# Fitting a minibinder to a bacterial four-helix bundle

How can a small protein cover a surface where oily side chains lie among charged groups and exposed loop backbone? Burying carbon is favorable, but polar groups that lose their water need new partners. The target posing this problem is a bacterial four-helix bundle protein, and the 71-residue binder meets it mainly through helices 1 and 3. All structures here are computer-generated, and all effects on binding are predicted from them, not measured.

Target sequence: MPNSVSNFDFAEEFRQRTKTFALRIMKLADQLPTEPSCHVAGMQILRAGTSVAANYRAACRARSEREFNAKLHIALEEADKAVLWLELLNEGGHLPFGKLDDLLTEAREPLRPSSGKQKRPPRRN

Starting binder: MSEEEREYRERIYDVYNEISALEDPSEEELEEILRKLKEIRRDFRGNPRAQNMINFLLLILKHYYGVESDV

Computed backbone of the complex, before any changes:
Amino acid sequence: MPNSVSNFDFAEEFRQRTKTFALRIMKLADQLPTEPSCHVAGMQILRAGTSVAANYRAACRARSEREFNAKLHIALEEADKAVLWLELLNEGGHLPFGKLDDLLTEAREPLRPSSGKQKRPPRRN
Amino acid sequence: MSEEEREYRERIYDVYNEISALEDPSEEELEEILRKLKEIRRDFRGNPRAQNMINFLLLILKHYYGVESDV
């Protein structure tokens, strides 16, 4: 194969991470109960959670520093909105206990650098 | 990959790893990281990709840790 350059770029890592987050949000939304509160929260979570990934990807394509900063700022704000709706779903009592824990943890910091620590065994619940 | 690209990546990734290891950082720890980022930003002022990587980390510090900066 011709030149294969392994570019280690944390911006690329977050492109994949935010996409994975958006996919997890989409999966959750498709599994929500049919109550009106879950429907409203599901629509809001879909909008906010997929917008994180979309705006981060737009930041990666930015043609100026100002555009980069603006798009990244929007991605961070959309993550904050997703946290609100996930908390409302979690506290609304329509989902099994603990179902949203991992997704909430990610939603609070989807763009925070991580060290890639070893996986820990799952805890109870 | 150019020598300049390798150099700014190494320096920026060192700071990235420092941020990833933070646990309840003190104001002094955060100010030290901020100083490092500003130094790299200055050293690579003419390189838009380096600037974007630095601005990403500055925005992270501002958003998650409350560190004030010009981004």
């Amino acid at each position: 194969m011709p030149n294969s350059v392994s570019n280690f770029d944390f911006a690329e890592e977050f492109r994949q991470r935010t996409k994975t987050f958006a996919l997890r949000i989409m999966k959750l939304a498709d599994q929500l109960p049919t109550e009106p509160s879950c429907h409203v929260a599901g629509m809001q979570i879909l909008r906010a959670g997929t917008s994180v990934a979309a705006n981060y990807r737009a930041a990666c394509r930015a043609r100026s520093e100002r555009e980069f900063n603006a798009k990244l700022h929007i991605a961070l704000e959309e993550a904050d909105k997703a946290v609100l709706w996930l908390e409302l779903l979690n506290e609304g009592g329509h989902l099994p206990f603990g179902k949203l824990d991992d997704l909430l943890t990610e939603a609070r910091e989807p763009l925070r650098p991580s060290s890639g620590k070893q996986k820990r065994p799952p805890r109870r619940n | 990959m150019s020598e300049e690209e390798r150099e700014y990546r190494e320096r920026i990734y060192d700071v990235y790893n420092e941020i990833s290891a933070l646990e309840d950082p003190s104001e002094e720890e955060l100010e030290e990281i901020l100083r490092k980022l500003k130094e790299i930003r200055r050293d690579f002022r003419g390189n838009p990709r380096a600037q974007n990587m630095i601005n990403f980390l500055l925005l992270i510090l501002k958003h998650y840790y409350g560190v004030e900066s010009d981004v």

Each trial changes the template, meaning the best binder design so far.

## Helix 3 and the end of helix 1

Does H63K, in helix 3, hurt predicted binding? Yes, it does. Binder H63 rests against target L76 and hydrogen-bonds to target D80. Lysine forms a salt bridge with D80 but gives up L76, which suggests that a charge pair cannot replace the ring's combination of packing and hydrogen bonding.

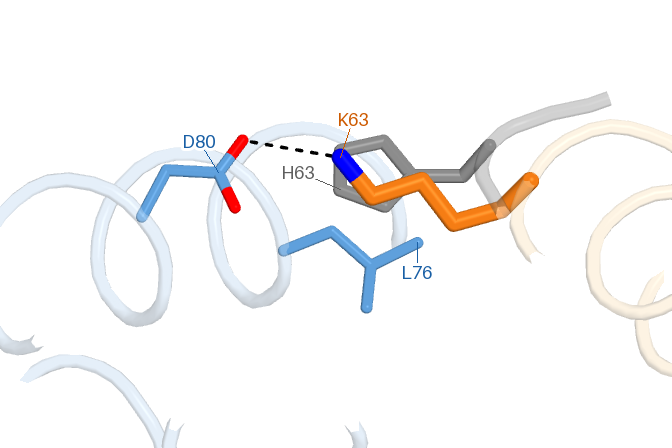
H63K is shown with target L76 and D80, with the old side chain gray, the new one orange and the target's residues blue. These views use one predicted model apiece and draw its polar contacts as dashes; some don't hold up in repeat predictions, and the text doesn't count them.

Would F56M, also in helix 3, make the binder bind any differently? Yes, it is predicted to bind more weakly. Binder F56 sits among target F10, F14, Y56, F68, L72 and L111. Methionine reaches all but L111, yet its flexible chain probably fills this aromatic pocket less well than a flat ring.

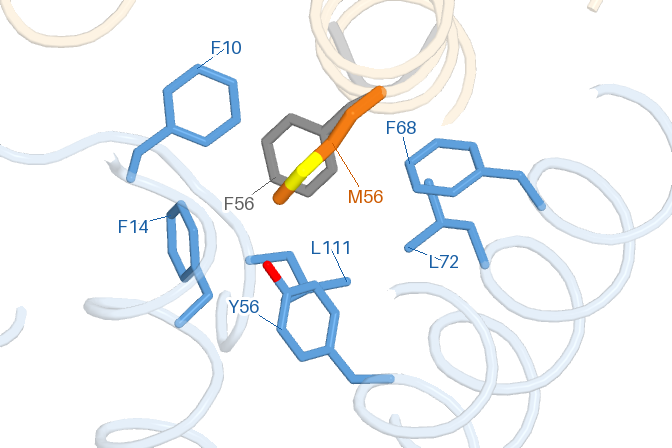
F56M is shown among target F10, F14, Y56, F68, L72 and L111.

Do Y16I and S20L, in helix 1, render the binder less effective? Yes, predicted binding is far weaker. Binder Y16 originally touches target F10, F14 and P113, while binder S20 lies along target P113 to S115. The variant sits differently, with the new residues near target K19, T20 and L23. Neither change can be blamed alone.

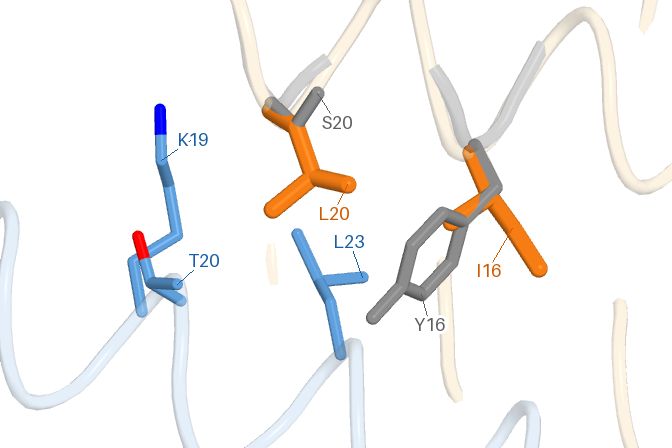
Y16I and S20L appear near target K19, T20 and L23, with the old binder laid onto the new pose.

Is it true that L59F, in helix 3, leaves binding unaffected? Yes, predicted binding is essentially the same. Binder L59 touches target N69 and L72, and phenylalanine adds target H73 and L76. Lost hydrogen bonds to target F8 and R112 may offset that extra surface. The template keeps leucine.

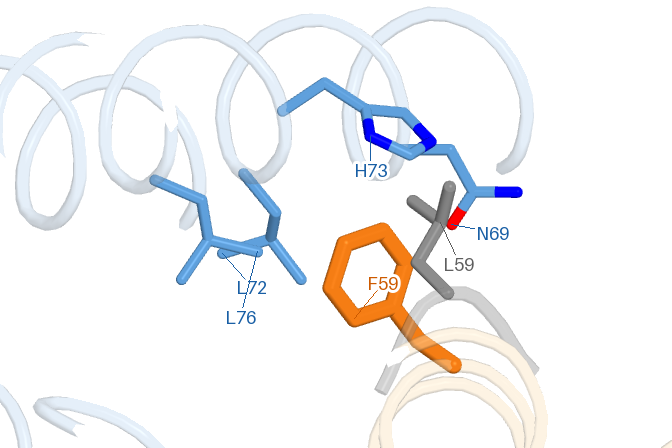
L59F is shown beside target N69, L72, H73 and L76.

Relative to the template, is the H63L variant a tighter or a looser binder? It is predicted to be looser. Leucine keeps contact with target L76 but cannot hydrogen-bond to target D80, and the binder shifts. Taken with H63K, this suggests that histidine suits the site by serving both neighbors.

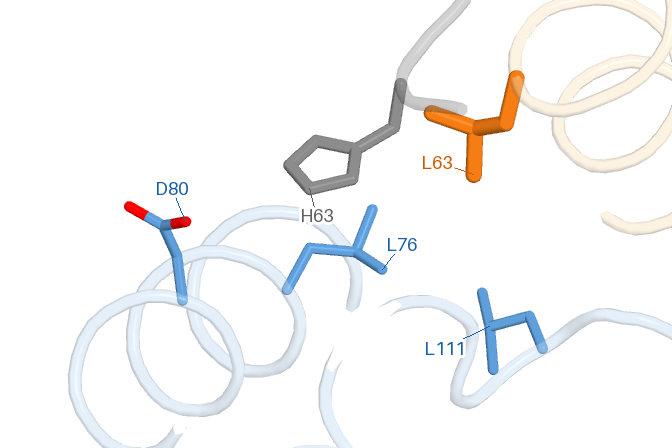
H63L is shown with target L76, D80 and L111.

## The target's loops and aromatic pocket

Does S20W hurt predicted binding? Yes, severely. The binder's small serine fits against target P113, S114 and S115, whereas the tryptophan variant cannot be placed reliably on the target. The bulky ring may crowd this loop, though there are no dependable new contacts to confirm it.

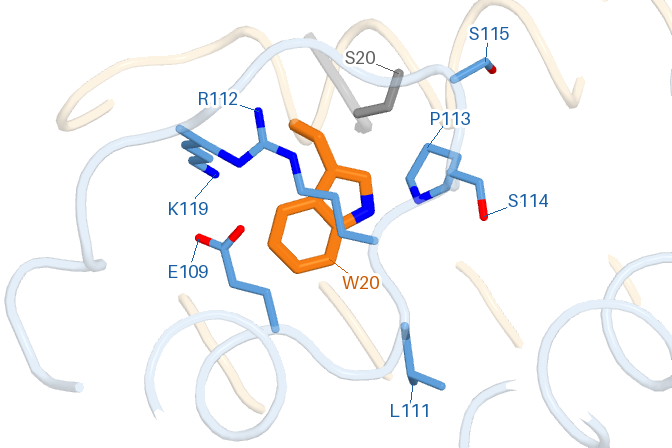
S20W is shown by the target loop that includes R112, P113, S114 and S115.

Would L22Y with M53F alter binding? Yes, predicted binding weakens. Binder L22, in the loop after helix 1, hydrogen-bonds through its backbone to target R112, which tyrosine only grazes. In helix 3, binder F53 touches target F10 as methionine does. The binder shifts, and the contacts do not reveal which change is responsible.

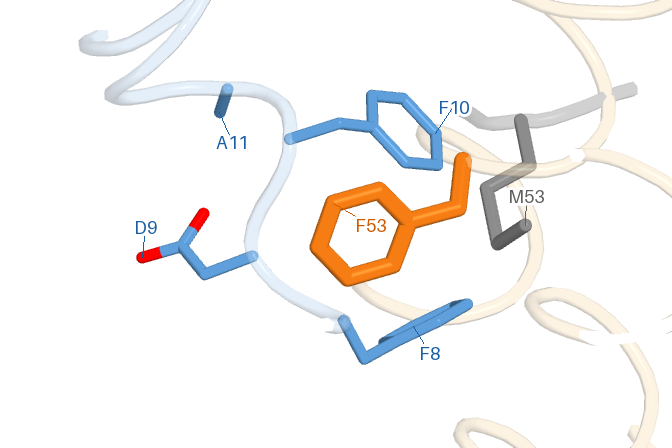
M53F is shown with target F8, D9, F10 and A11.

Does F56L render the binder less effective? Yes, it is predicted to be far less effective. Leucine retains target F10, F14, F68 and L72 and adds A11, but loses target Y56 and L111. Binder N55 also parts from target N69. Being hydrophobic is apparently not enough for this pocket.

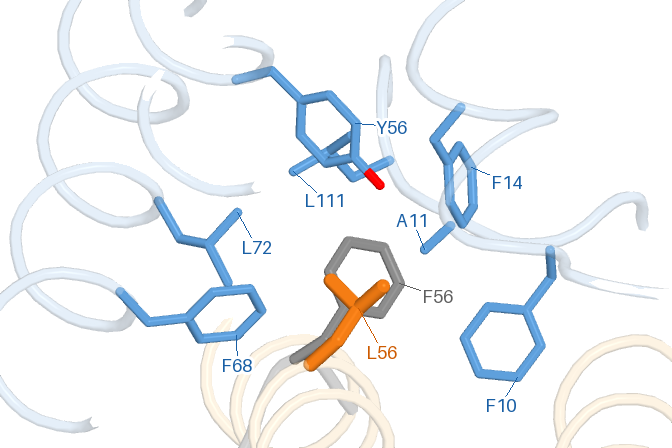
F56L is shown among target F10, A11, F14, Y56, F68, L72 and L111.

Is it true that F56R leaves binding unaffected? No, predicted binding drops. The binder shifts, and of the pocket residues arginine keeps only target F68. It also hydrogen-bonds to the backbone of target C60 and A62, which may explain why it costs less than leucine.

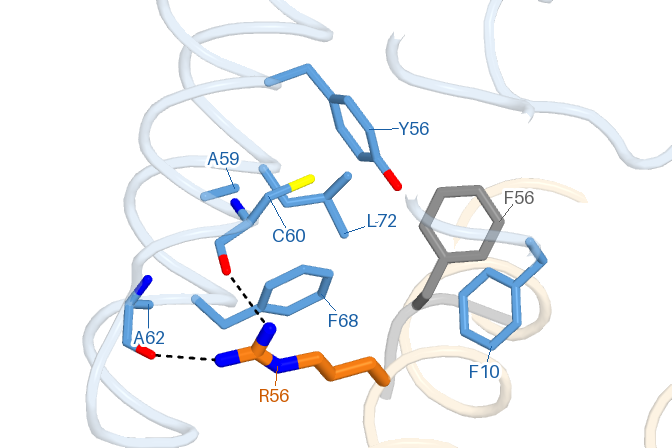
F56R is shown with target residues including F10, C60, A62 and F68.

Is the variant with L22I and L57R tighter or looser than the template? It is far looser in the prediction, with no trustworthy placement on the target. In the template, binder L22 bonds through its backbone to target R112, and binder L57 in helix 3 touches target F10. A charge beside that ring could be costly, but its effect is not isolated. The starting design remains the template.

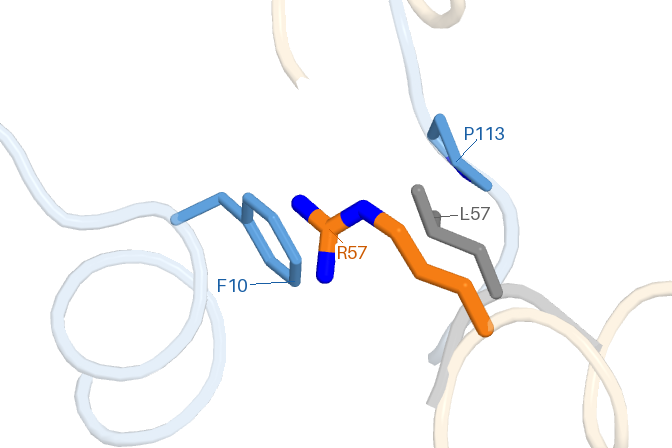
L57R appears near target F10 and P113, with the variant laid onto the earlier design's pose.

## Along the face of helix 3

Do R49K and N52V together hurt predicted binding? No, they help, and both enter the template. Binder position 49 trades a salt bridge with target D9 for contact with target N7. Binder N52 touches only target F68, while valine also reaches target V5 and F8. A nonpolar side chain plausibly suits those neighbors, though this trial cannot divide the credit.

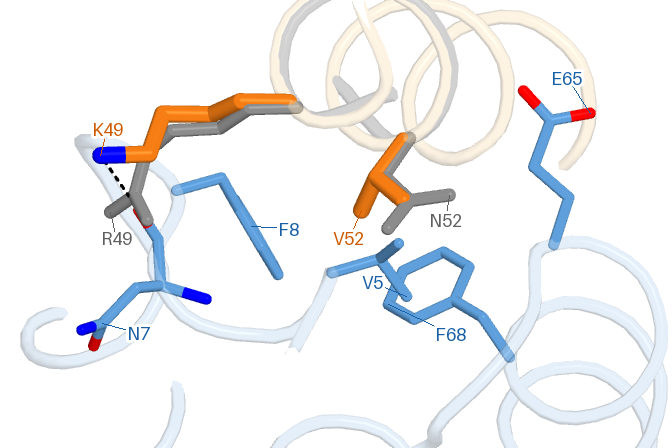
R49K and N52V appear with target V5, N7, F8, E65 and F68, with the old binder laid onto the new pose.

Would L59I make the binder bind any differently? Yes, it is predicted to bind more strongly, and the change is kept. Isoleucine retains target N69 and L72 and adds target H73. Phenylalanine also reaches H73 without benefit on the earlier template, so the advantage may lie in isoleucine's compact, branched shape.

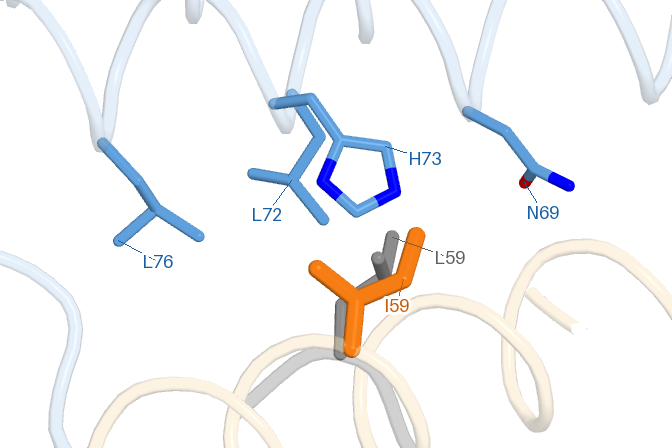
L59I is shown beside target N69, L72, H73 and L76.

Do V52N and Y64K render the binder less effective? Yes, predicted binding falls sharply. Binder V52 now touches target V5, S6 and F68, and asparagine keeps only F68. Binder Y64 lies against target L76, E109, L111 and R112 and hydrogen-bonds to the L111 backbone, whereas lysine merely brushes E109. The binder shifts, and both losses may contribute.

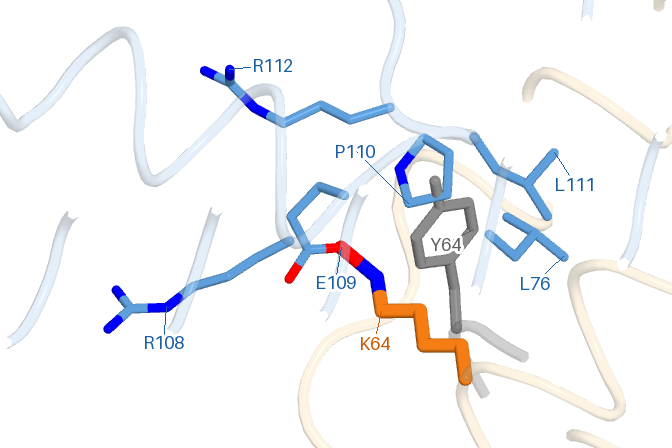
Y64K is shown with target L76 and the stretch from R108 to R112.

Is it true that the reversal K49R leaves binding unaffected? Yes, the prediction hardly moves, and lysine stays. In this template, binder K49 only skims target S4 and V5, while arginine meets target F8. This indifference suggests that N52V supplies most of the earlier paired gain.

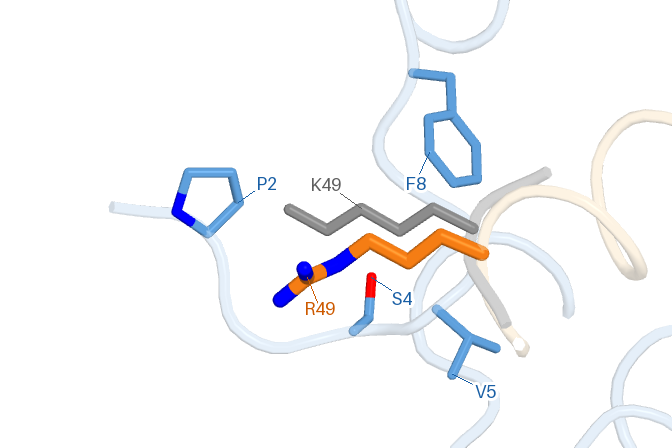
K49R is shown near target P2, S4, V5 and F8.

## Across both binder helices

Is the variant with Y16W and N55H tighter or looser than the template? It is predicted to be much looser. Tryptophan keeps target F10, F14 and P113, but exchanges tyrosine's hydrogen bond to target E13 for one to the backbone of target S114. In helix 3, binder N55 hydrogen-bonds to target E65 and N69; histidine keeps only the N69 bond and adds contact with target F68. Extra bulk or altered bonding at either position could be responsible.

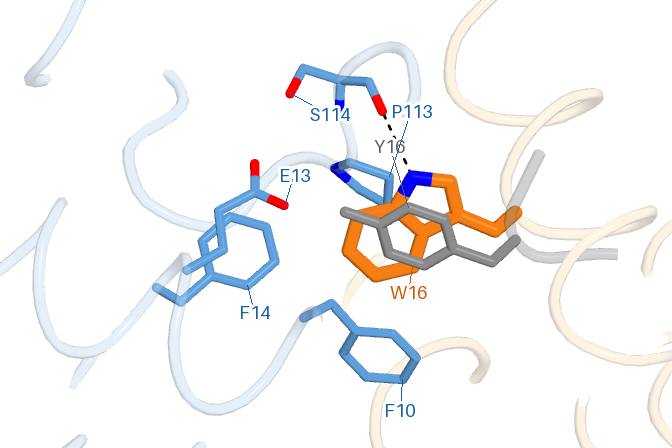
Y16W is shown with target F10, E13, F14, P113 and S114.

Do H63L and V71T hurt predicted binding? Yes, greatly. Leucine again keeps target L76 and loses the bond to target D80. At the binder's tail, the V71 backbone hydrogen-bonds to target H73, while threonine makes no lasting contact. H63L is unfavorable alone on the earlier template, so it probably accounts for part of the loss.

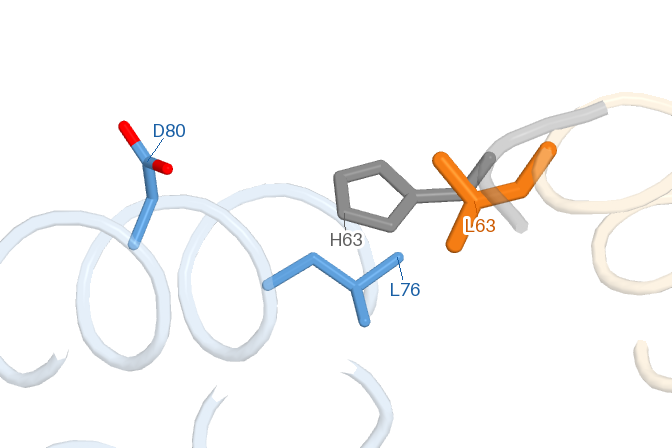
H63L is shown beside target L76 and D80.

Would F56L alter binding in the current template? Yes, predicted binding becomes far weaker. Both side chains touch target F10, F14, Y56, F68 and L72, but with leucine the binder shifts. Binder Y13 loses target F10, and binder Y16 loses its bond to target E13. Having the same neighbors evidently need not mean fitting equally well.

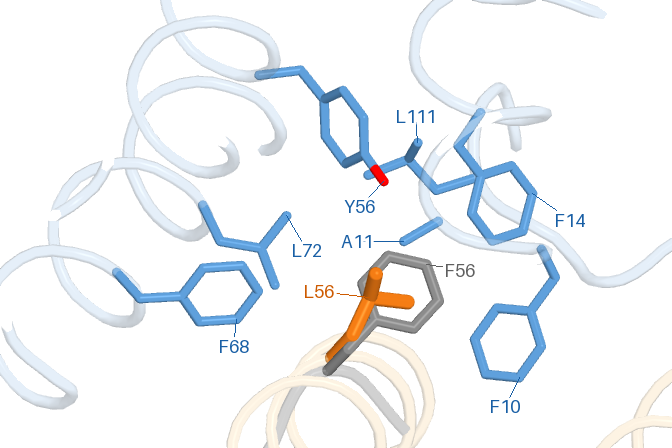
F56L appears with target F10, A11, F14, Y56, F68, L72 and L111.

Do Y13K and P48L render the binder less effective? No, it is predicted to be more effective, and both changes are kept. In helix 1, binder Y13 touches target D9 and F10 and bonds to the F10 backbone, while lysine meets target F8 instead. In helix 3, binder P48 has no consistent partner, but leucine lies against target R63, S64 and E65. That added surface may help, although neither change is tested alone.

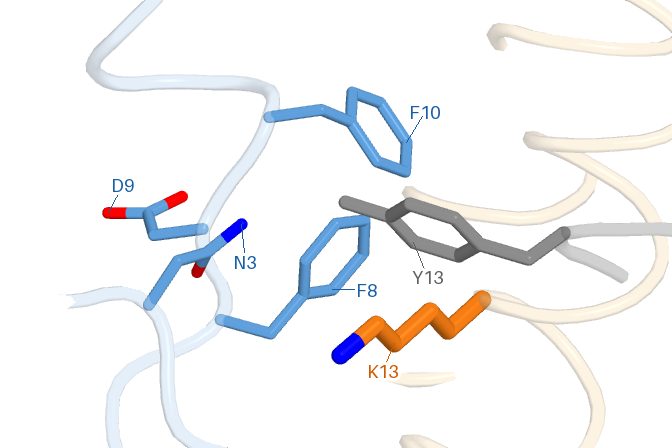
Y13K is shown near target N3, F8, D9 and F10.

## The whole interface

The best design overall carries Y13K, P48L, R49K, N52V and L59I. Its interface is modelled with confidence, and it is predicted to bind far better than the start.

Final binder: MSEEEREYRERIKDVYNEISALEDPSEEELEEILRKLKEIRRDFRGNLKAQVMINFLLIILKHYYGVESDV

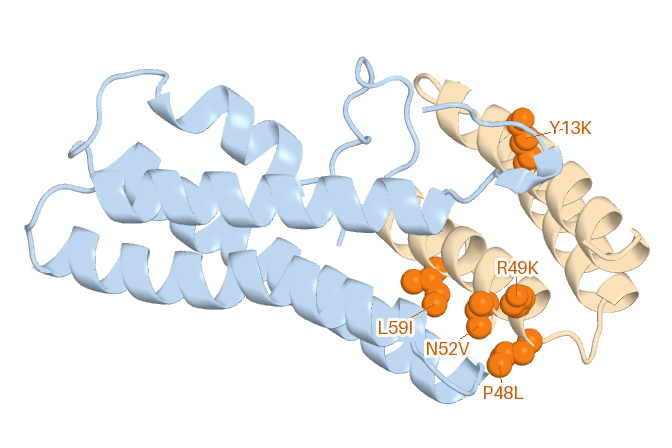
The final complex shows the target in pale blue and the binder in pale orange, with side chains that differ from the start as orange spheres.

What does this target want from a binder? The predictions favor phenylalanine at binder position 56 to fill the aromatic pocket, and histidine at 63 to engage both target L76 and D80. They favor compact, branched hydrophobic residues at binder 59 and probably 52, and the combination of K13 with L48. Position 49 accepts lysine or arginine.

The predictions also favor a small residue at binder 20, beside the target loop. Binder Y16, N55, L57 and Y64 appear worth keeping, though that evidence comes from paired changes. The choices to avoid are methionine, leucine or arginine at 56, a bulky ring at 20, and a side chain at 63 that offers only charge or only packing.